User: The target is UPF0145 protein AFE_2788 from Acidithiobacillus: MSAEQKPVLILTINDCPGMRVVRVIGPVYGTGVRSRNIIGNLLGGVRALFGGKQAGYLNMIAQTRDDALEQLAEHARSLGANAVLGMRFDSGEFDAGQGQAMNEVTAYGTAVVVEVQ

The starting minibinder is: PPIIYIEPDENERDADGRPVHHAYIRDADNPGPDPAELFRPRRLDYAQFAELSREVVAANLAQ

The predicted pose of the binder on its target:
């Protein structure tokens, strides 16, 4: 992604200090998915549990949230928003088949256009 | 571009009695050497929160 992407202000609250909402666009979301690869554990043994657990696990969690936030910001940009209000994370697990459990993180909120008062 | 999200602290107040805010700023070009630091928020008093918010909106409009 180039440095030319517009930044989007993301708030977990519904207020923007010193700013006014001039347009409410609608819901936006972004999703990060990481595999809790049961097949990989069977094939790779315990290495992923010990070697990756300390640093790789924290990095994986951070990347999942970063992925979700980046996709949320891109969704908001594509609709012309400069801010997202009321942002929340929601997470869950699902079975992708063949014993492959997946964790997902969704960031969601309300895309708006704000202006400085 | 940096990912910036901001949330209030439920329990900490600044000198003017307003909630302290925490900004989570990620620079994809410089993620840092320690994965735990990716979750370390930048602590803002209310004036800093308002200023950062204005700066992000201004940067969006300039592009």
């Amino acid at each position: 992604m180039s440095a030319e992407q517009k930044p989007v202000l993301i708030l977990t609250i519904n207020d923007c200090p010193g700013m006014r909402v001039v347009r409410v666009i609608g819901p936006v979301y972004g999703t990060g998915v990481r595999s809790r690869n049961i097949i990989g554990n069977l094939l790779g043994g315990v290495r992923a549990l010990f070697g990756g657990k300390q640093a790789g696990y924290l990095n994986m969690i951070a990347q999942t949230r970063d992925d979700a936030l980046e996709q949320l910001a891109e969704h908001a940009r594509s609709l012309g928003a400069n801010a997202v209000l009321g942002m929340r994370f929601d997470s869950g697990e699902f079975d992708a088949g063949q014993g492959q459990a997946m964790n997902e993180v969704t960031a969601y909120g309300t895309a708006v256009v704000v202006e400085v008062q | 571009p940096p990912i910036i999200y901001i949330e209030p602290d439920e329990n900490e107040r600044d000198a003017d009695g307003r909630p302290v805010h925490h900004a989570y700023i990620r620079d994809a070009d410089n993620p840092g050497p320690d994965p735990a630091e990716l979750f370390r928020p930048r602590r803002l008093d209310y004036a800093q929160f308002a200023e950062l918010s204005r700066e992000v909106v201004a940067a969006n409009l300039a592009q």

Advisor: All structures and binding effects here are predictions, not measurements, and may be mistaken.

User: What does R26V do to the binder?

Advisor: R26, on the second strand, forms a salt bridge with target D66. The replacement is expected to hurt. No reliable pose emerges, but valine has neither the charge nor the reach for that bridge.

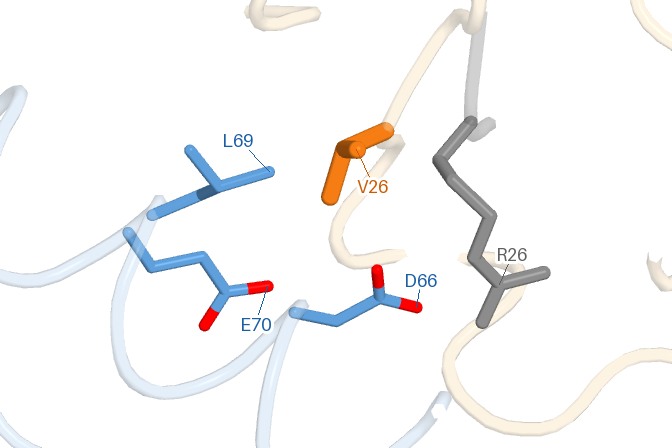
R26V near target D66, L69 and E70, with the old side chain gray, the new one orange and target residues blue. Dashes in these pictures mark polar contacts in a single prediction; the text goes by what most predictions agree on, which may be fewer bonds.

User: What about I6M+N60L?

Advisor: I6, on the first strand, pairs its backbone with target I10 and T12 and touches L11. Helical N60 contacts target K6 and N82 and hydrogen-bonds to P7's backbone. Predicted affinity is lower, with an uncertain pose. Leucine cannot keep that side-chain bond, though either replacement could be responsible.

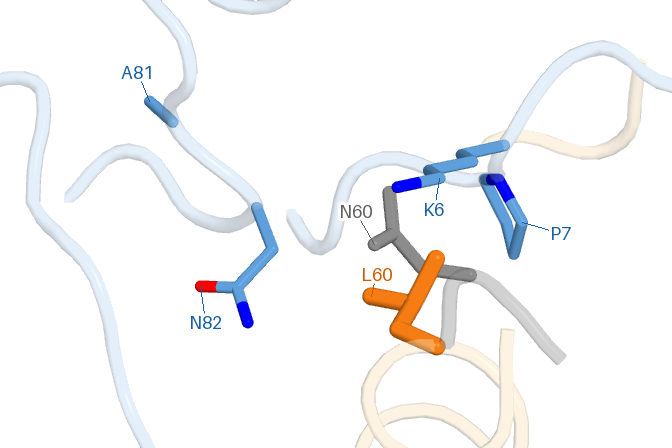
N60L beside target K6, P7 and N82.

User: And I3W+V57M?

Advisor: Strand residue I3 rests on target L69 and E70, and helical V57 on target M19 and V114. The pair is computed to be unfavorable. Its placement is unresolved, but larger side chains may crowd these patches.

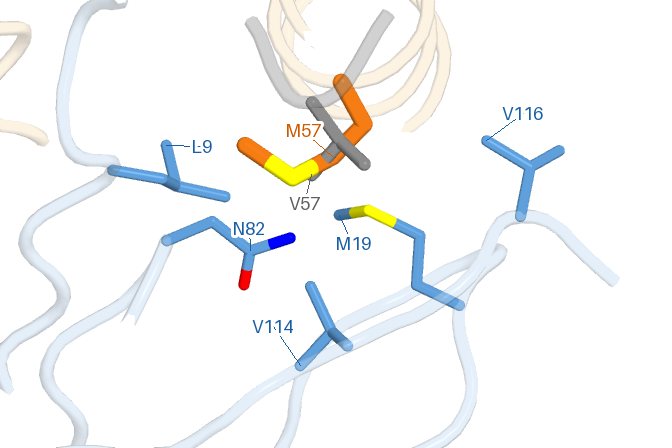
V57M among target M19, V114 and V116.

User: How does I3M+Y46V fare?

Advisor: This alters I3 again, along with helical Y46, which lies against target P17. It is expected to reduce affinity. Without a dependable pose, I can only suggest that valine covers the proline less well than a ring.

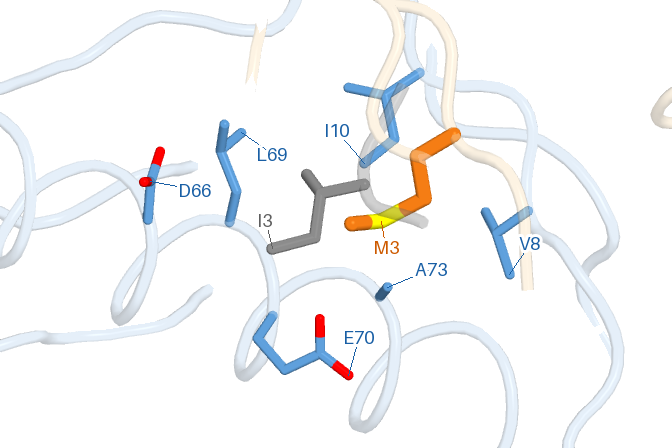
I3M near target L69, E70 and A73.

User: What about Y5W+S53L?

Advisor: Strand residue Y5 sits among target I10, L69 and M87, while helical S53 meets target L9. The mutant is predicted to destabilize the complex. No clear pose results; either site may lack room for more bulk.

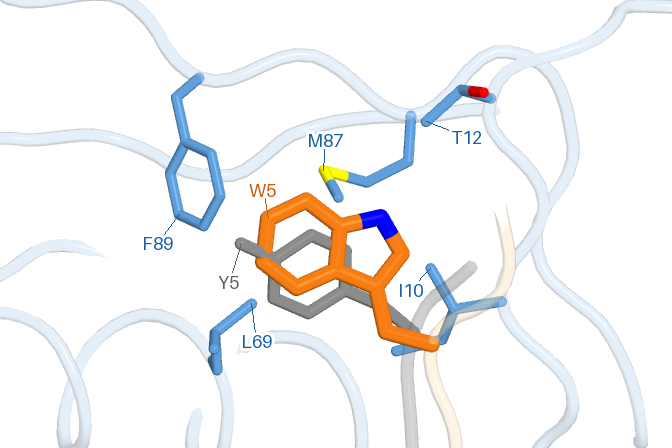
Y5W among target I10, L69 and M87.

User: And I4E+R54K?

Advisor: I4 pairs its backbone with target I10, and helical R54 leans on target V116. Predicted affinity is far lower, and the arrangement is uncertain. Glutamate favors strands less than isoleucine, which might weaken the pairing, and lysine shortens the reach at 54.

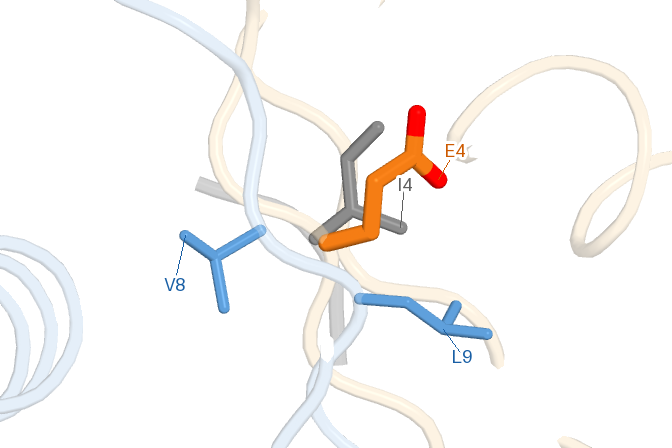
I4E beside target V8 and L9.

User: What does I6P do alone?

Advisor: I6 makes backbone hydrogen bonds to target I10 and T12. The replacement is expected to hurt. There is no trustworthy pose, but proline lacks an amide hydrogen and probably interrupts strand pairing.

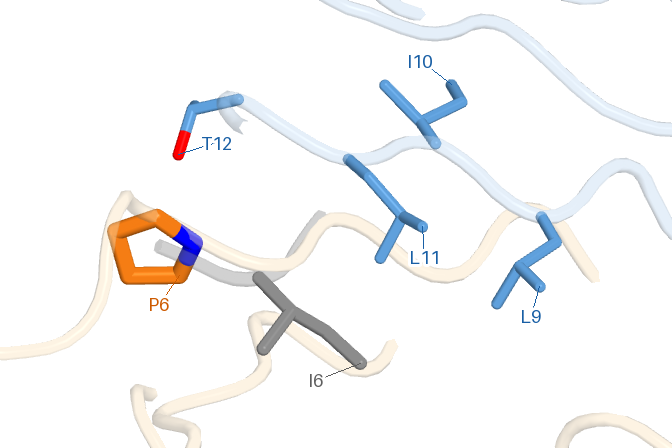
I6P alongside target I10, L11 and T12.

User: How about Y5F+F39Y?

Advisor: Y5 touches target I10, L69 and M87, and loop residue F39 touches target A62. The pair is expected to enhance affinity and becomes the baseline. F5 adds target T12 and F89, and Y39 adds target N59. Binder P2 gains a backbone bond to target V8, while binder I6 loses its bond to T12. Removing the hydroxyl at 5 may suit the nonpolar pocket, although neither replacement is isolated.

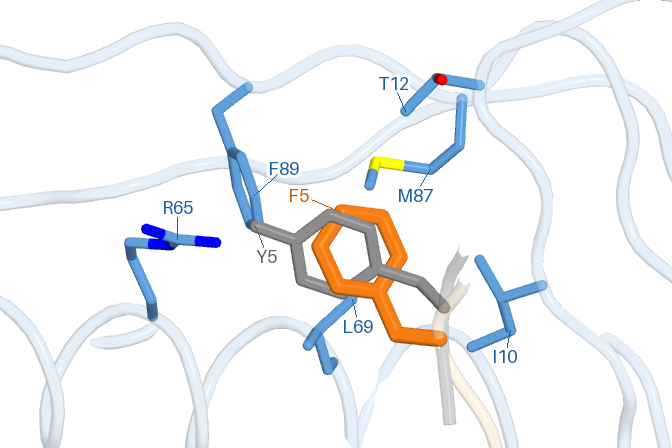
Y5F among target I10, T12, L69, M87 and F89.

User: What happens with Y46T+A59L?

Advisor: Y46 covers target P17, whereas helical A59 only grazes target P7. This is computed to be strongly unfavorable against the new baseline, with no settled pose. Losing the ring or crowding P7 might explain it.

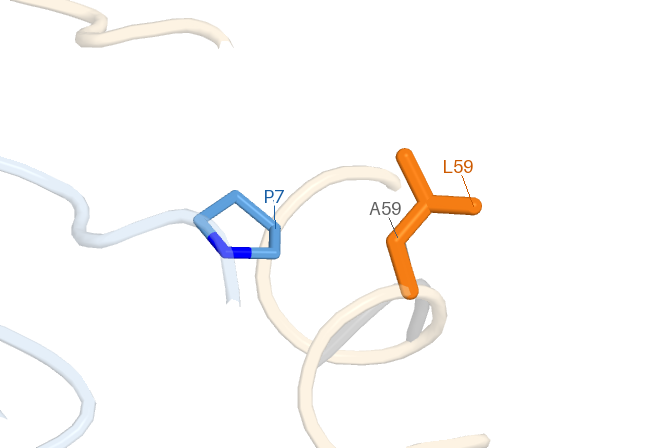
A59L next to target P7.

User: And Y46F+N60D?

Advisor: Y46 meets target P17, and N60 bonds to the backbone of target P7. Predicted affinity is much lower. The geometry is unclear, but aspartate cannot donate asparagine's hydrogen bond, and the lost tyrosine hydroxyl may also matter.

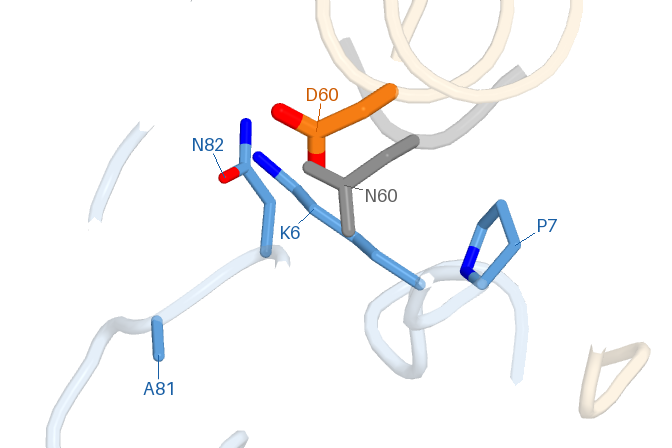
N60D near target K6, P7 and N82.

User: What about F5S+S53W?

Advisor: F5 fills the nonpolar pocket, and S53 lightly brushes target L9, C16, P17 and M19. The mutant is expected to hurt badly and has no convincing pose. Serine probably underfills the pocket, while tryptophan may push the helix away.

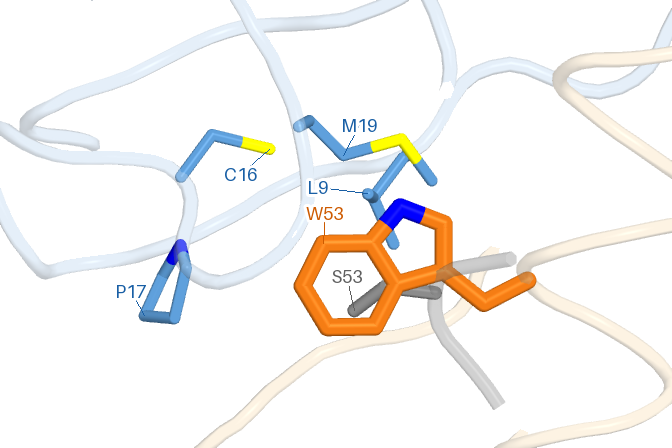
S53W among target L9, C16, P17 and M19.

User: Does L38R change anything?

Advisor: Loop residue L38 has no lasting contact with the target. Predicted affinity is essentially unchanged, so the baseline stays. The arginine finds no steady partner either.

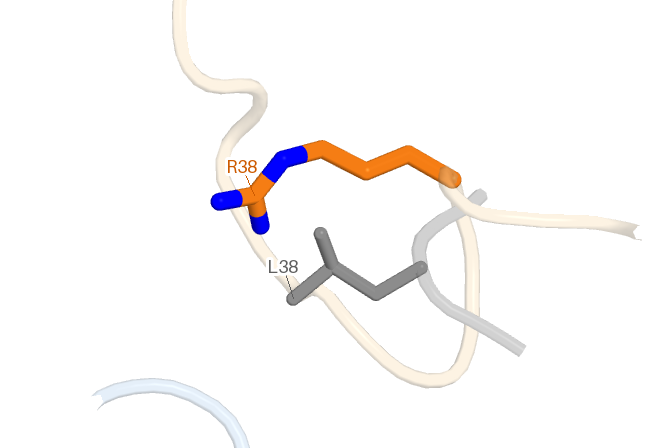
L38R with the old binder overlaid on the new pose and no target residue near enough to draw.

User: And F5L+N60S?

Advisor: F5 occupies the pocket, and N60 contacts target K6, P7 and N82. The pair is computed to be about neutral and is not kept. The binder shifts, with L5 retaining target I10 and M87 and S60 hydrogen-bonding to target N82. Binder I6 regains its bond to target T12, perhaps offsetting the losses.

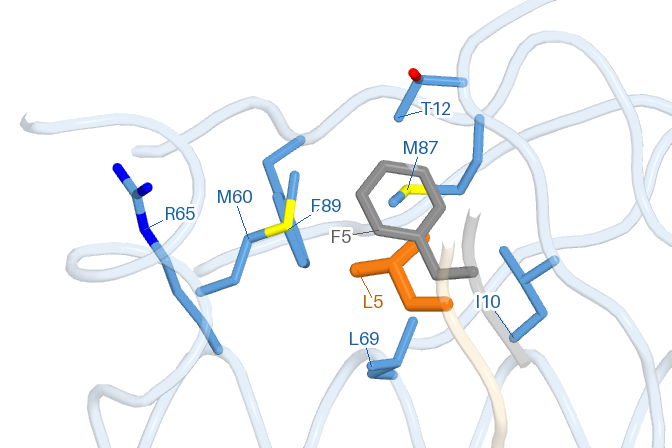
F5L among target I10, L69, M87 and F89.

User: How does F5E+Q63F fare?

Advisor: F5 has mostly hydrophobic neighbors, and terminal Q63 lies against target K6. The mutant is predicted to destabilize the complex. Its pose is unreliable, but burying a carboxylate at 5 is plausibly costly.

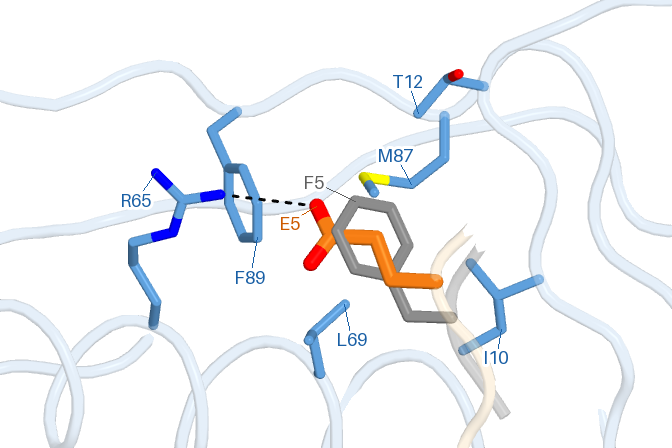
F5E near target I10, L69 and M87.

User: What about E7H+Y39K?

Advisor: Strand residue E7 touches target T12, and Y39 touches target N59 and A62. This is expected to reduce affinity sharply. No firm pose is available to explain it, though lost aromatic packing at 39 could contribute.

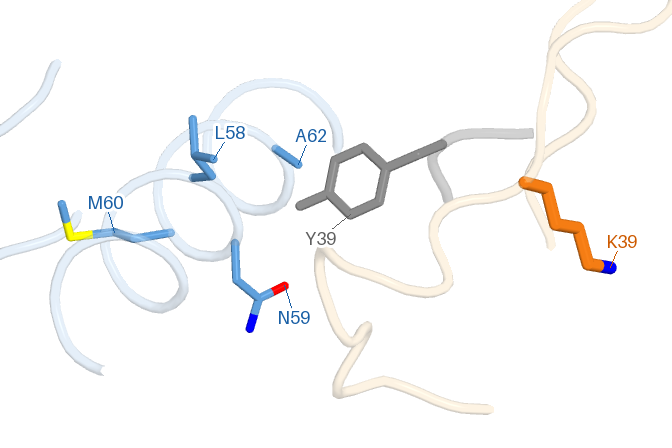
Y39K beside target N59 and A62.

User: And I4V+L38R?

Advisor: I4 pairs with target V8 and I10 and touches L9, while L38 has no steady partner. The combination is expected to help and becomes the baseline. V4 keeps those contacts, R38 forms a salt bridge with target D66, and binder Y39 also reaches D66. Since L38R alone is neutral, I4V appears to matter, perhaps by letting the binder settle where the arginine can engage.

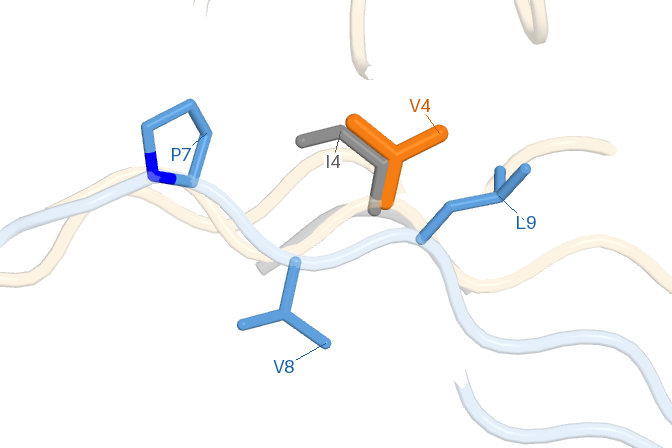
I4V alongside target P7, V8 and L9.

User: What does P2S do?

Advisor: P2, at the start of the first strand, touches target P7 and pairs with V8. Predicted affinity is far higher, and the replacement is carried forward. S2 keeps the pairing and adds a backbone hydrogen bond to target R77, while binder P1 loses its contacts with target Q5 and R77. Removing the proline ring may free the backbone to align better.

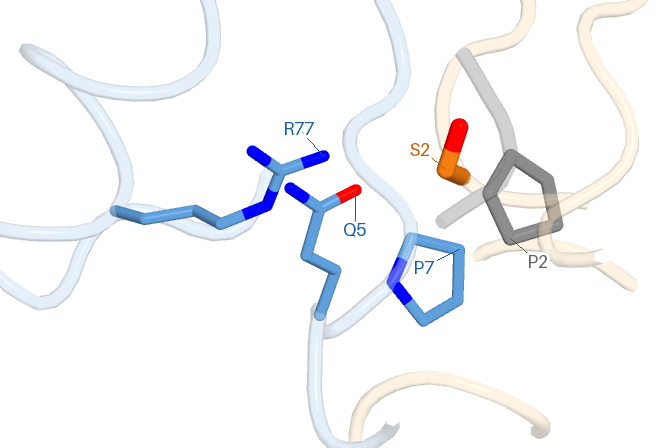
P2S near target Q5, P7 and R77.

User: How about F5K+Y46F?

Advisor: F5 now contacts target I10, T12, M87 and F89, and Y46 still meets target P17. The pair is computed to be highly unfavorable. F46 keeps P17, but K5 lies against target I10, L69 and M87 and loses T12 and F89. A charge in this pocket is the likelier cause, though Y46F is never tested alone.

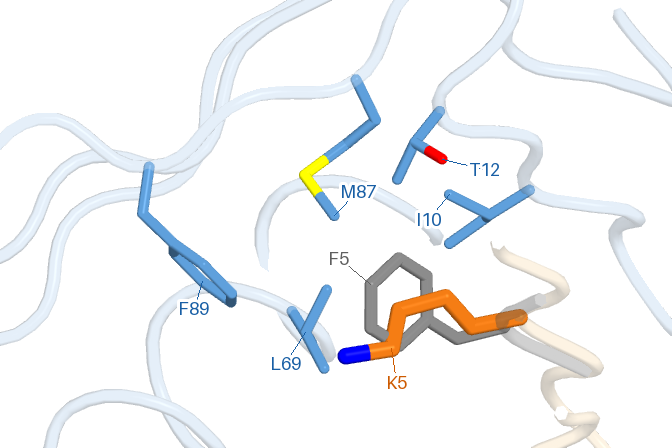
F5K among target I10, L69, M87 and F89.

User: And R18Q+A50I?

Advisor: Loop residue R18 makes no persistent target contact, and helical A50 touches target P17. The mutant is predicted to stabilize the complex and becomes the baseline. Q18 stays unengaged and I50 rests on P17. Binder S53 gains target M19, and binder R54 bonds to the backbones of target G18 and Q117. Isoleucine may seat the helix better, but R18Q could contribute.

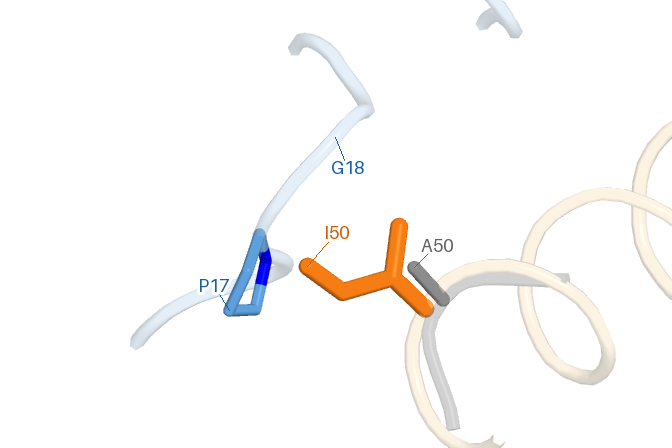
A50I beside target P17 and G18.

User: Which design comes out best, and what does this target want?

Advisor: The best predicted design, far ahead of the start, carries P2S+I4V+Y5F+R18Q+L38R+F39Y+A50I: PSIVFIEPDENERDADGQPVHHAYIRDADNPGPDPAERYRPRRLDYAQFIELSREVVAANLAQ

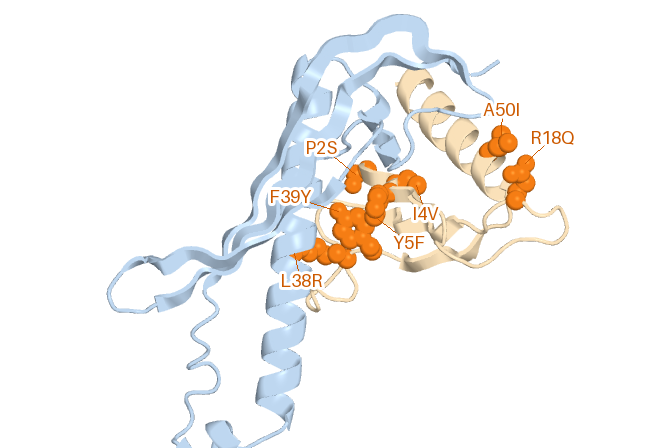
The final complex, with the target pale blue, the binder pale orange and side chains that differ from the start as orange spheres.

The predictions favor a binder strand that pairs with target V8 and I10, with serine at 2 and β-branched residues at 4 and 6. Position 5 prefers phenylalanine, or possibly leucine, against target I10 and M87. Arginines at 26 and 38 and tyrosine at 39 suit the target's acidic patch of D66, D67 and E70.

On the helix, they favor nonpolar residues at 49 and 50 over target P17, at 56 against target P7 and L9, and at 57 against target M19, V114 and V116. Position 53 stays small, and 54 and 60 donate hydrogen bonds.

They disfavor proline at 6 and valine at 26. Less certainly, because the evidence comes from paired replacements, they also disfavor glutamate at 4, charge or serine at 5, bulk at 53, and giving up tyrosine at 46.